# An antibody Fv against *Pyrodictium* lipoate–protein ligase

Our starting design was an antibody Fv whose CDR-H3 and light-chain loops rested against a largely helical face of lipoate–protein ligase from *Pyrodictium*. Every structure and outcome here was predicted by computation, and none came from an assay.

Target sequence, possibly a single domain: MPHLVSSLHSVYKVIRIPGGKTLEITMTVDEECKIVYISISGDFFVYPPEALEMLERELQGCSNTDCITNMVSRTHKSAKALGFTWKQLAETITKLYRTACSSTDT

Starting Fv: VH: QVQLVETGGGLVQPGGSLRLSCEASEITFKRARMTWVRQAPGKGLEWVSLISSDGTTSLSDSLKGRFTVSRDNSKNTMNLEMNSLRAGDTAVYYCARSNPPDDTIIDVWGQGTTVTVSS VL: AIQLTQSPSSLSASVGDRVTITCQATHDVFINFNWYQQKPGKAPKLLIYDASNLQTGVPSRFSGSGFGTTFTFTISSLQPEDIATYFCHQYYNGRLIFGPGTKVEIK

Here is the predicted structure of the unmutated complex.
């Protein structure tokens, strides 16, 4: 029985940033609300080009909102974005994460 | 509805000891980060200690060696052991909760229990 | 030392006035910043979390903004029931830190 796989919960959201670009976020959490997968994409620009992939990797393993905001804060200090602010990204990810965590209790 | 009830406050002599308890009404206590915050008469809020769901503690530097925080998840309680009490420890002591996954946000406060250190 | 400053320490305003309170942190906390209301004789109550999110059940006249080291709390139209002391709050490096508070009164 693949019960370990059935314990994962995925959420997806497309968000239009007021005055900015579109963010597309897919997130999967486990039963303990640990992020096991996240993808952040859209029609924005990030420099250096690898920064967002590094953020995605750093967000894996986060199990509370403080971890998420800390990882985005570290990226903000070393990267530039056009089409969203790092504050907007952090707010979007944490909101989606709270939604995903509520679903793991159903 | 989450409710937090503090008990154990009272009048105590300088140098004395006191044990405060906080009882939570919700089954989710065991996952929550719990916090003690105090407020001296007419003063602001001062963080005392926190204890995470796994029992990991953090204490205000000025209180280390005198205060100890603990929890008993089977009873939904958090405790504060207060030793070598001084007049400056006189305050209302609040129990507070952070609900996961928002460990850095206090969303529920108790009504407080008063500790008075006086001879 | 990790500190929060908060200004003003007190203010008096008329019903309907816009009220602004500012906090400064000594360290960059990004958006990890909250605001609490304490009415006389009562326990504190969460109003704003993560700098700008309104807690459920809190009237929309309350708002927050800022990131990094400077954070602002606003009451857009002061009401009589808003008489309280307002505290900013941050989490940094394993510690919970409160500002000294701003006492808000009606003229």
């Amino acid at each position: 029985m693949p019960h370990l796989v059935s314990s994962l919960h995925s959420v997806y959201k497309v968000i239009r940033i007021p005055g900015g670009k579109t963010l597309e976020i897919t997130m999967t959490v486990d039963e303990e609300c640990k992020i096991v997968y996240i993808s952040i994409s859209g029609d924005f620009f990030v420099y250096p080009p690898e920064a967002l992939e590094m953020l995605e990797r750093e967000l894996q393993g986060c199990s509370n909102t403080d971890c998420i905001t800390n990882m985005v804060s570290r990226t903000h200090k070393s990267a530039k974005a056009l089409g969203f602010t790092w504050k907007q990204l952090a707010e979007t990810i944490t909101k989606l994460y709270r939604t995903a965590c509520s679903s793991t209790d159903t | 509805q989450v409710q937090l009830v503090e008990t154990g406050g009272g009048l105590v002599q300088p140098g004395g000891s006191l044990r405060l308890s906080c009882e939570a009404s919700e089954i989710t206590f065991k996952r929550a980060r719990m916090t003690w915050v105090r407020q001296a008469p007419g003063k602001g809020l001062e963080w005392v200690s926190l204890i995470s769901s796994d029992g990991t503690t953090s204490l205000s530097d000025s209180l280390k060696g005198r205060f100890t925080v603990s929890r008993d998840n089977s009873k939904n309680t958090m405790n504060l052991e207060m030793n070598s009490l001084r007049a400056g420890d006189t305050a209302v002591y609040y129990c507070a909760r952070s609900n996961p996954p928002d460990d850095t946000i206090i969303d529920v406060w108790g009504q407080g229990t008063t500790v008075t250190v006086s001879s | 030392a990790i500190q929060l400053t908060q200004s003003p320490s007190s203010l008096s305003a008329s019903v309907g006035d816009r009220v602004t309170i500012t906090c400064q942190a000594t360290h960059d906390v990004f958006i990890n910043f909250n605001w609490y209301q304490q009415k006389p004789g009562k326990a504190p109550k969460l109003l704003i979390y993560d700098a700008s999110n309104l807690q459920t059940g809190v009237p929309s006249r309350f708002s927050g903004s800022g990131f990094g080291t400077t954070f602002t709390f606003t009451i857009s139209s002061l009401q009589p029931e808003d008489i309280a002391t307002y505290f900013c709050h941050q989490y940094y490096n394993g510690r919970l830190i409160f500002g000294p508070g701003t006492k808000v009164e009606i003229k």

H: and L: mark the binder's heavy and light chains, numbered sequentially rather than by an antibody scheme. Residues without a prefix belong to the target.

In CDR-H3, H:Pro101 and H:Asp102 hydrogen-bonded to Thr65, and H:Asp103 to Asn64. Both H:Asp102 and L:Asp50, in CDR-L2, formed salt bridges with Arg98. In CDR-L1, L:Phe30 lay across Thr69, Val72, Ser73, Trp86, Lys87 and Ala90.

Each trial mutated the baseline, our best design so far, and its mutations were carried forward only if predicted binding improved.

## Trial 1

When H:p.Asp103Val, H:p.Thr104Phe and L:p.Phe30Leu were introduced, predicted binding declined. The valine touched Asn64 but could not supply the aspartate's hydrogen bond, while H:Phe104 simply inherited the contact with Asp66. The smaller L:Leu30 fell short of Trp86 and Lys87. With simultaneous mutations, we could not apportion the blame.

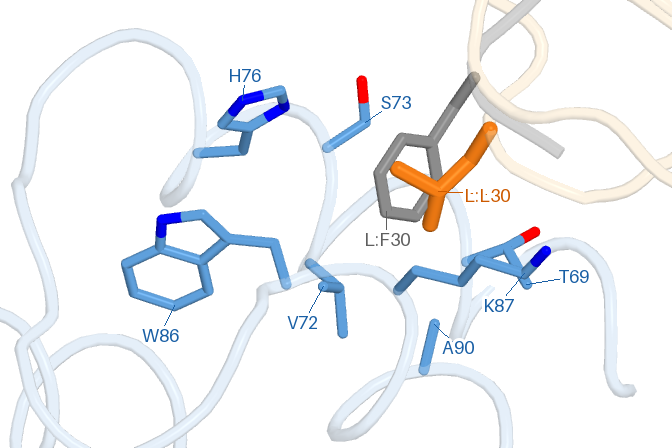
L:p.Phe30Leu near Ser73, Trp86 and Lys87, with the old side chain gray, the new one orange and target residues blue. The close-ups each come from a single predicted structure, whose polar contacts are dashed; the text follows the consensus of the predictions, so the two can differ.

## Trial 2

When H:p.Asp102Ala, L:p.Tyr49His and L:p.Tyr91Phe were modeled, the complex was greatly destabilized. Alanine has no carboxylate, so the hydrogen bond to Thr65 and salt bridge to Arg98 both disappeared, plausibly the main cost. The light-chain replacements, beside Arg98 and Asp66 respectively, changed little.

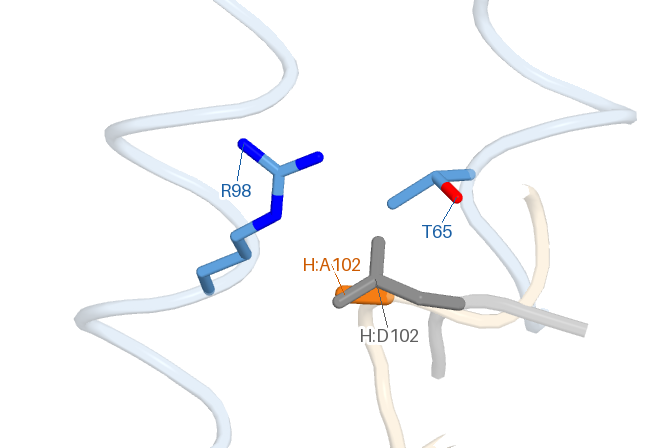
H:p.Asp102Ala with Thr65 and Arg98.

## Trial 3

Consider H:p.Pro101Asn, L:p.Ile31Arg and L:p.Tyr49Gln. Predicted affinity was sharply lowered. No reliable binding arrangement emerged, leaving no new contacts to interpret. Previously, H:Pro101 had leaned on Thr65, Tyr97 and Cys101, and L:Ile31 on Thr69 and Lys87, where an arginine might have met repulsion.

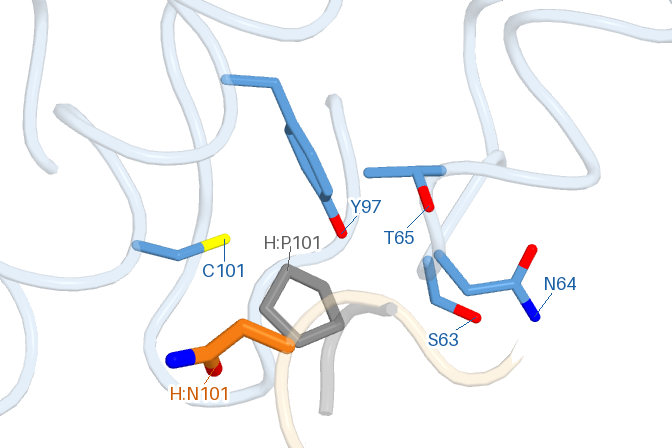
H:p.Pro101Asn laid onto the earlier design's pose, near Thr65, Tyr97 and Cys101.

## Trial 4

Following H:p.Asn99Arg, H:p.Asp103Pro and L:p.Leu96Ser, predicted binding was enhanced, and this variant became the baseline. The contacts did not explain why. H:Pro103 traded a hydrogen bond to Asn64 for simple packing, H:Arg99 brought positive charge near the positive Arg98, and L:Ser96, like the leucine, made no lasting target contact. Perhaps the proline steadied CDR-H3 by restricting its backbone.

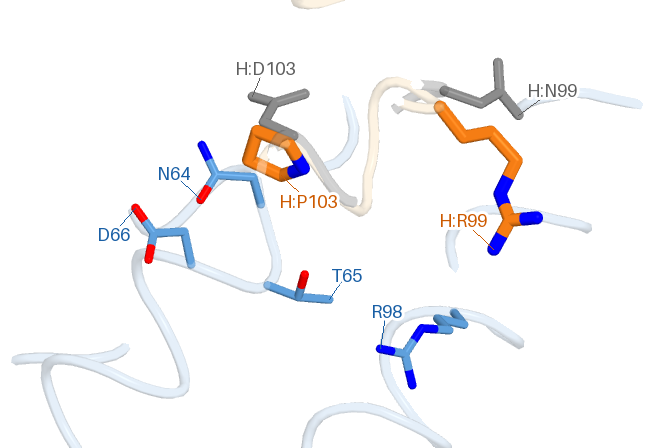
H:p.Asp103Pro and H:p.Asn99Arg with Asn64, Thr65, Asp66 and Arg98.

## Trial 5

When H:p.Pro100Trp, H:p.Pro103Thr and L:p.Ser52Pro entered the new baseline, predicted binding declined steeply. Where proline had only grazed Asn64, the tryptophan reached Glu32, Cys33 and the backbone of Ser63, and H:Thr103 added a backbone hydrogen bond to Thr65. However, L:Pro52 lacked the hydroxyl that had bonded to Glu91, and H:Asp102 lost its bond to Thr65. The new contacts apparently could not compensate.

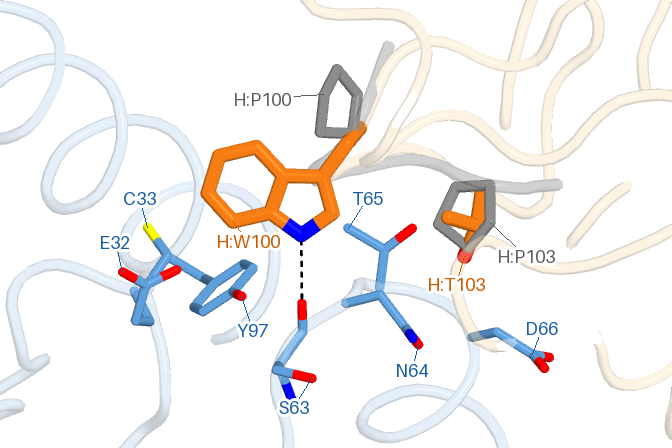
H:p.Pro103Thr and H:p.Pro100Trp with Glu32, Cys33, Ser63, Asn64 and Thr65.

## Trial 6

When H:p.Arg99Asn, H:p.Pro101Ile and H:p.Pro103Val were modeled, the complex was strongly destabilized. Yet the contacts looked attractive: the like-charge encounter with Arg98 vanished, the isoleucine extended to Cys33, Arg98 and Cys101, and the valine added Asp66. H:Ile101 did give up some backbone hydrogen bonding to Thr65, and removing both prolines may have loosened the loop.

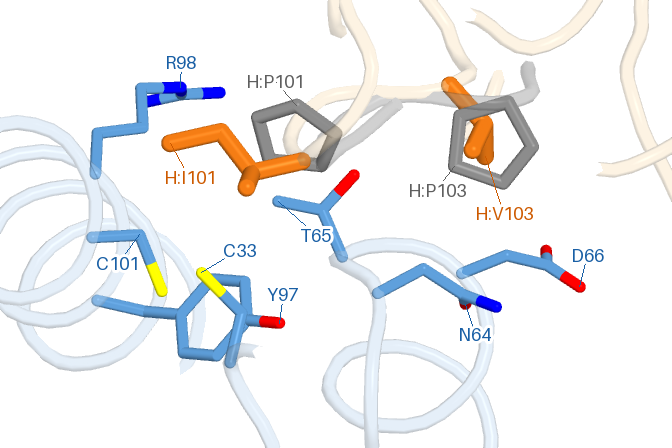
H:p.Pro101Ile and H:p.Pro103Val with Cys33, Asn64, Thr65, Asp66 and Tyr97.

## Trial 7

Consider H:p.Pro103Ala, L:p.Phe30Leu and L:p.Ile31Leu. Expected affinity was much lowered. The small alanine no longer rested on Asn64, L:Leu30 again missed Trp86 and Lys87, and L:Leu31 slid from Thr69 toward Ala90 and Glu91. Hydrogen bonding weakened elsewhere, between H:Pro101 and Thr65 and between L:Ser52 and Glu91, suggesting that the disturbance had spread.

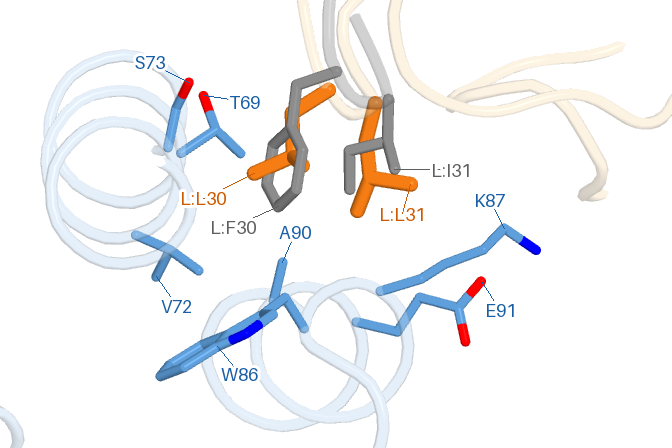
L:p.Phe30Leu and L:p.Ile31Leu with Thr69, Trp86, Lys87, Ala90 and Glu91.

## Trial 8

Following H:p.Pro100Gln, H:p.Pro103Leu and H:p.Thr104Arg, predicted binding was reduced. The arginine seemed chemically well placed, turning a simple contact with Asp66 into a salt bridge and hydrogen-bonding to Thr69. But H:Gln100 and H:Leu103 only brushed the target, and losing the prolines may have outweighed that gain.

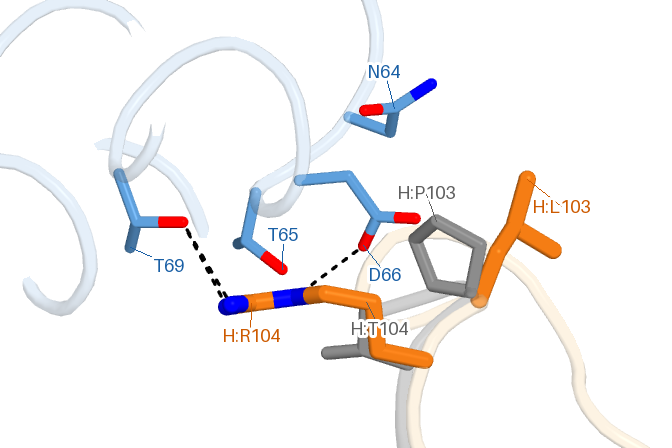
H:p.Thr104Arg and H:p.Pro103Leu with Asn64, Asp66 and Thr69.

## Trial 9

With H:p.Pro101Asn, H:p.Asp102Thr and H:p.Ile105Leu introduced, predicted binding declined markedly. The asparagine preserved backbone bonding to Thr65 and added bonds to Cys101 and Asp105, while H:Leu105 lost a faint touch on Arg98. Probably more important, the neutral H:Thr102 merely pressed against Thr65, giving up both that hydrogen bond and the Arg98 salt bridge.

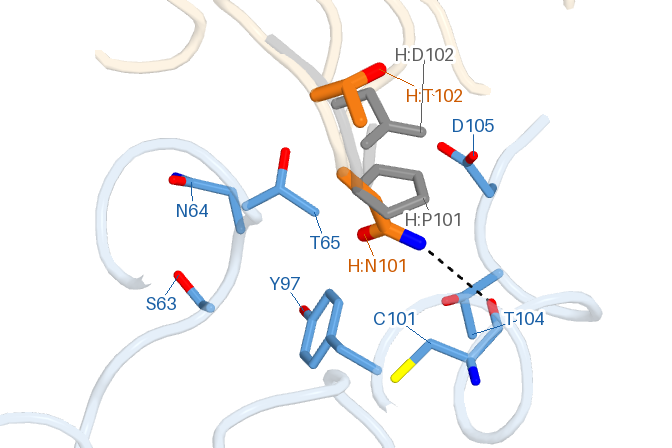
H:p.Pro101Asn and H:p.Asp102Thr with Thr65, Tyr97, Cys101 and Asp105.

## Trial 10

When H:p.Arg31Ala, H:p.Arg99Gln and L:p.Ile31Gln were modeled, the complex was heavily destabilized. The alanine removed a CDR-H1 salt bridge to Asp105, and H:Gln99 had no stable target partner. The polar L:Gln31 abandoned Thr69 and Lys87 to hydrogen-bond with Thr94. The binder also shifted, and L:Ser52 lost Glu91, so the cost may have been distributed across the interface.

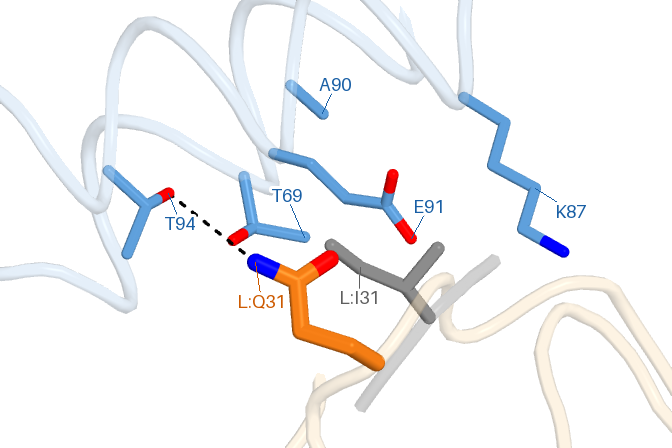
L:p.Ile31Gln with Thr69, Lys87 and Thr94.

## Trial 11

Consider H:p.Ile105Gly, L:p.Tyr49Lys and L:p.Asp50Phe. Predicted affinity was greatly lowered. All of these positions had bordered Arg98. The glycine lost touch with it, the lysine replaced a framework tyrosine's packing with like charge, and the phenylalanine exchanged the salt bridge for contact with Thr65 and Thr69. The surroundings of Arg98 had become more positive, which likely disfavored it.

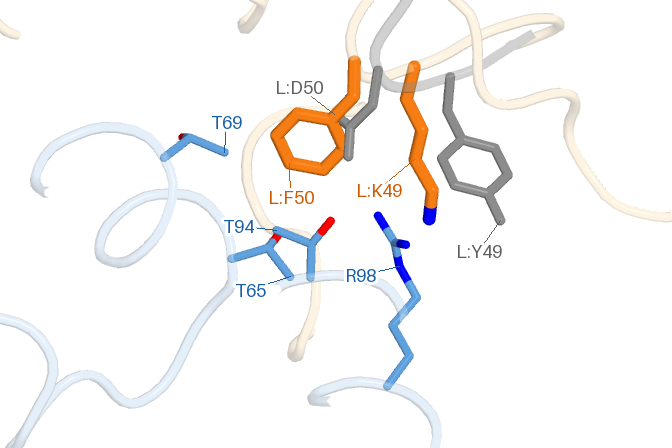
L:p.Asp50Phe and L:p.Tyr49Lys with Thr65, Thr69 and Arg98.

## Trial 12

Following L:p.Asn32Ser, L:p.Tyr49Leu and L:p.Asp50Arg, predicted binding was severely reduced. The complex could not be modeled with confidence. In the baseline, L:Asn32 had hydrogen-bonded to Thr69, while L:Tyr49 and L:Asp50 had flanked Arg98. Reversing the charge of that arginine's partner offered a reasonable, though unproven, explanation.

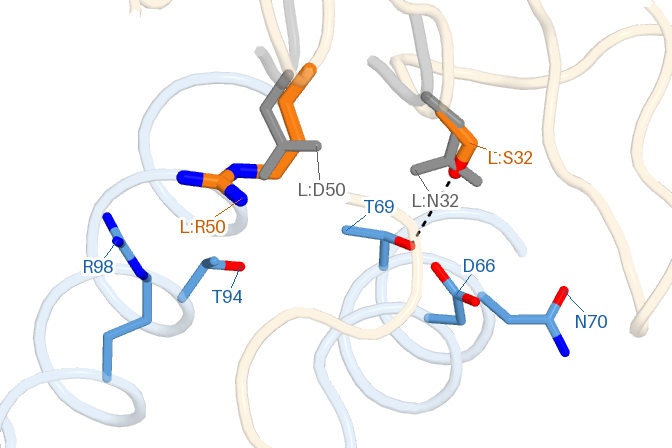
L:p.Asp50Arg and L:p.Asn32Ser with Asp66, Thr69 and Arg98.

## Trial 13

When H:p.Arg31Ser, H:p.Pro103Leu and L:p.Phe30Leu were introduced, predicted binding declined sharply. The serine could not maintain the salt bridge to Asp105, and L:Leu30 once more stopped short of Trp86 and Lys87. H:Leu103 still touched Asn64, but neighboring H:Asp102 lost its hydrogen bond to Thr65, consistent with the proline helping to position it.

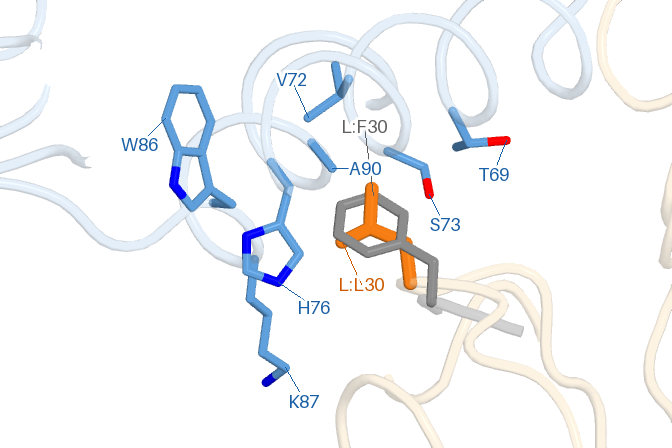
L:p.Phe30Leu with Thr69, Ser73, Trp86 and Lys87.

## Trial 14

When H:p.Asp102Glu, L:p.Phe30Pro and L:p.Asp50Leu were modeled, the complex was profoundly destabilized. Its geometry was too uncertain to read. Both acidic partners of Arg98 had changed, one lengthened and the other neutralized, and proline had replaced a broad aromatic contact. We therefore could not judge glutamate on its own.

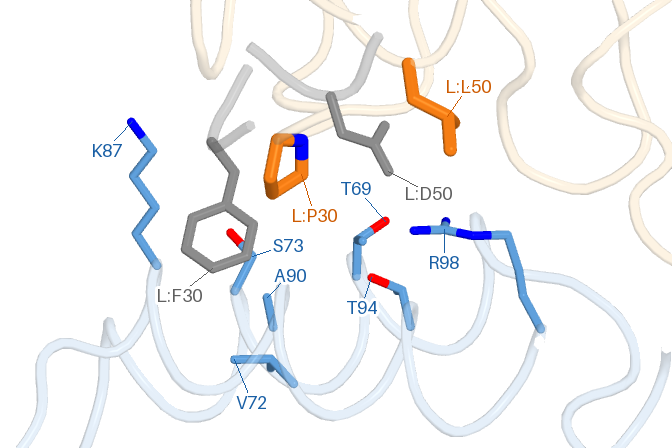
L:p.Phe30Pro and L:p.Asp50Leu with Thr69, Ser73, Lys87 and Arg98.

## Trial 15

Consider H:p.Pro101Tyr, H:p.Asp102Tyr and H:p.Ile105Met. Computed affinity was far lower. H:Tyr101 reached Glu32 and Cys33, H:Tyr102 spread over Thr65, Tyr97, Arg98 and Asp105, and the methionine drifted from Arg98. The aspartate's hydrogen bond and salt bridge were gone, and aromatic bulk seemed a poor substitute for them.

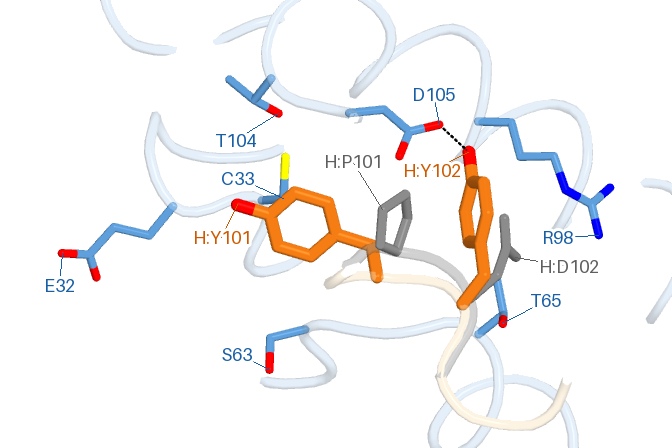
H:p.Pro101Tyr and H:p.Asp102Tyr with Glu32, Cys33, Thr65, Arg98 and Asp105.

## Trial 16

Following H:p.Asp102Tyr, H:p.Thr104Ser and L:p.Ser52Pro, predicted binding was drastically reduced. No trustworthy placement was found. The mutations had removed the carboxylate serving Thr65 and Arg98, trimmed the side chain against Asp66, and deleted the hydroxyl facing Glu91. Any of these could have contributed.

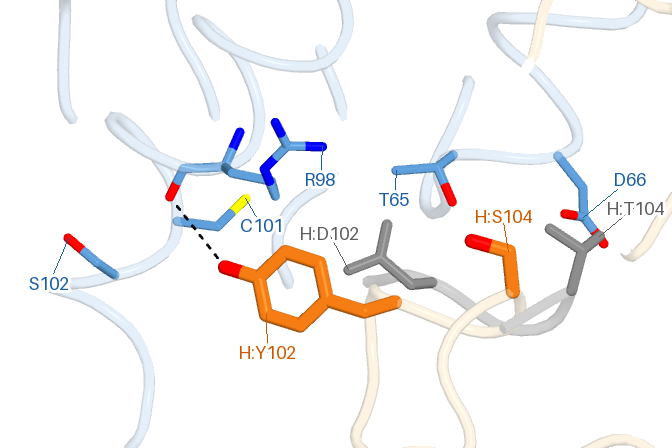
H:p.Asp102Tyr and H:p.Thr104Ser with Thr65, Asp66 and Arg98.

## Trial 17

When H:p.Pro100Arg, H:p.Pro101Thr and L:p.Phe30Ile were introduced, predicted binding improved, and the mutations were kept. H:Arg100 hydrogen-bonded to the backbone of Glu32, whose side chain gained a salt bridge with H:Arg31. H:Thr101 preserved the backbone bonds to Thr65 and contact with Tyr97 while adding Cys33, and H:Arg99 no longer crowded Arg98.

Surprisingly, L:Ile30 retained only Ser73 from the phenylalanine's footprint, although L:Ile31 gained Ala90 and Glu91. Neither the aromatic ring nor these particular prolines had been indispensable, but no single mutation could claim the credit.

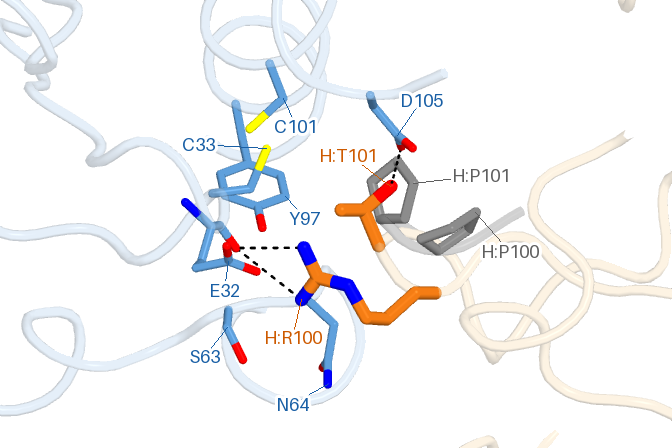
H:p.Pro101Thr and H:p.Pro100Arg with Glu32, Cys33, Asn64 and Tyr97.

## What this target asks of a binder

The best design combined the mutations of trials 4 and 17. Its interface was modeled with confidence, and it was predicted to bind far better than the starting Fv.

Final Fv: VH: QVQLVETGGGLVQPGGSLRLSCEASEITFKRARMTWVRQAPGKGLEWVSLISSDGTTSLSDSLKGRFTVSRDNSKNTMNLEMNSLRAGDTAVYYCARSRRTDPTIIDVWGQGTTVTVSS VL: AIQLTQSPSSLSASVGDRVTITCQATHDVIINFNWYQQKPGKAPKLLIYDASNLQTGVPSRFSGSGFGTTFTFTISSLQPEDIATYFCHQYYNGRSIFGPGTKVEIK

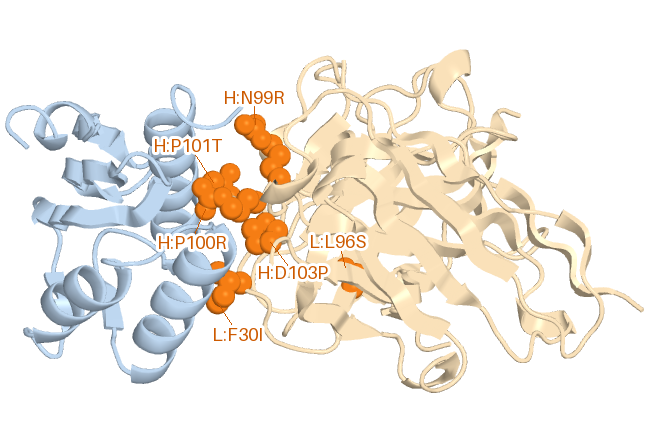
The whole final complex, with the target pale blue, the binder pale orange and side chains that differ from the start as orange spheres.

The predictions favored short acidic side chains around Arg98, supplied by H:Asp102 and L:Asp50, with L:Tyr49 alongside. They favored a CDR-H3 that hydrogen-bonded to Thr65 through H:Asp102 and the backbone of a compact H:Thr101, with H:Pro103 against Asn64 and arginines at H:31 and H:100 reaching Glu32.

Along the helices, the preferred design paired the polar L:Asn32 and L:Ser52 with Thr69 and Glu91, and placed H:Thr104 and L:Tyr91 against Asp66. Nonpolar cover came from isoleucines at L:30 and L:31, and from framework L:Phe67 over His76, Trp86 and Lys87.

The predictions argued against replacing H:Asp102, L:Asp50 or H:Pro103, putting positive charge at L:49 or L:50, using leucine at L:30, and buying extra contact with bulky CDR-H3 aromatics at the expense of polar bonds. Because mutations always came in groups, each preference remains an inference.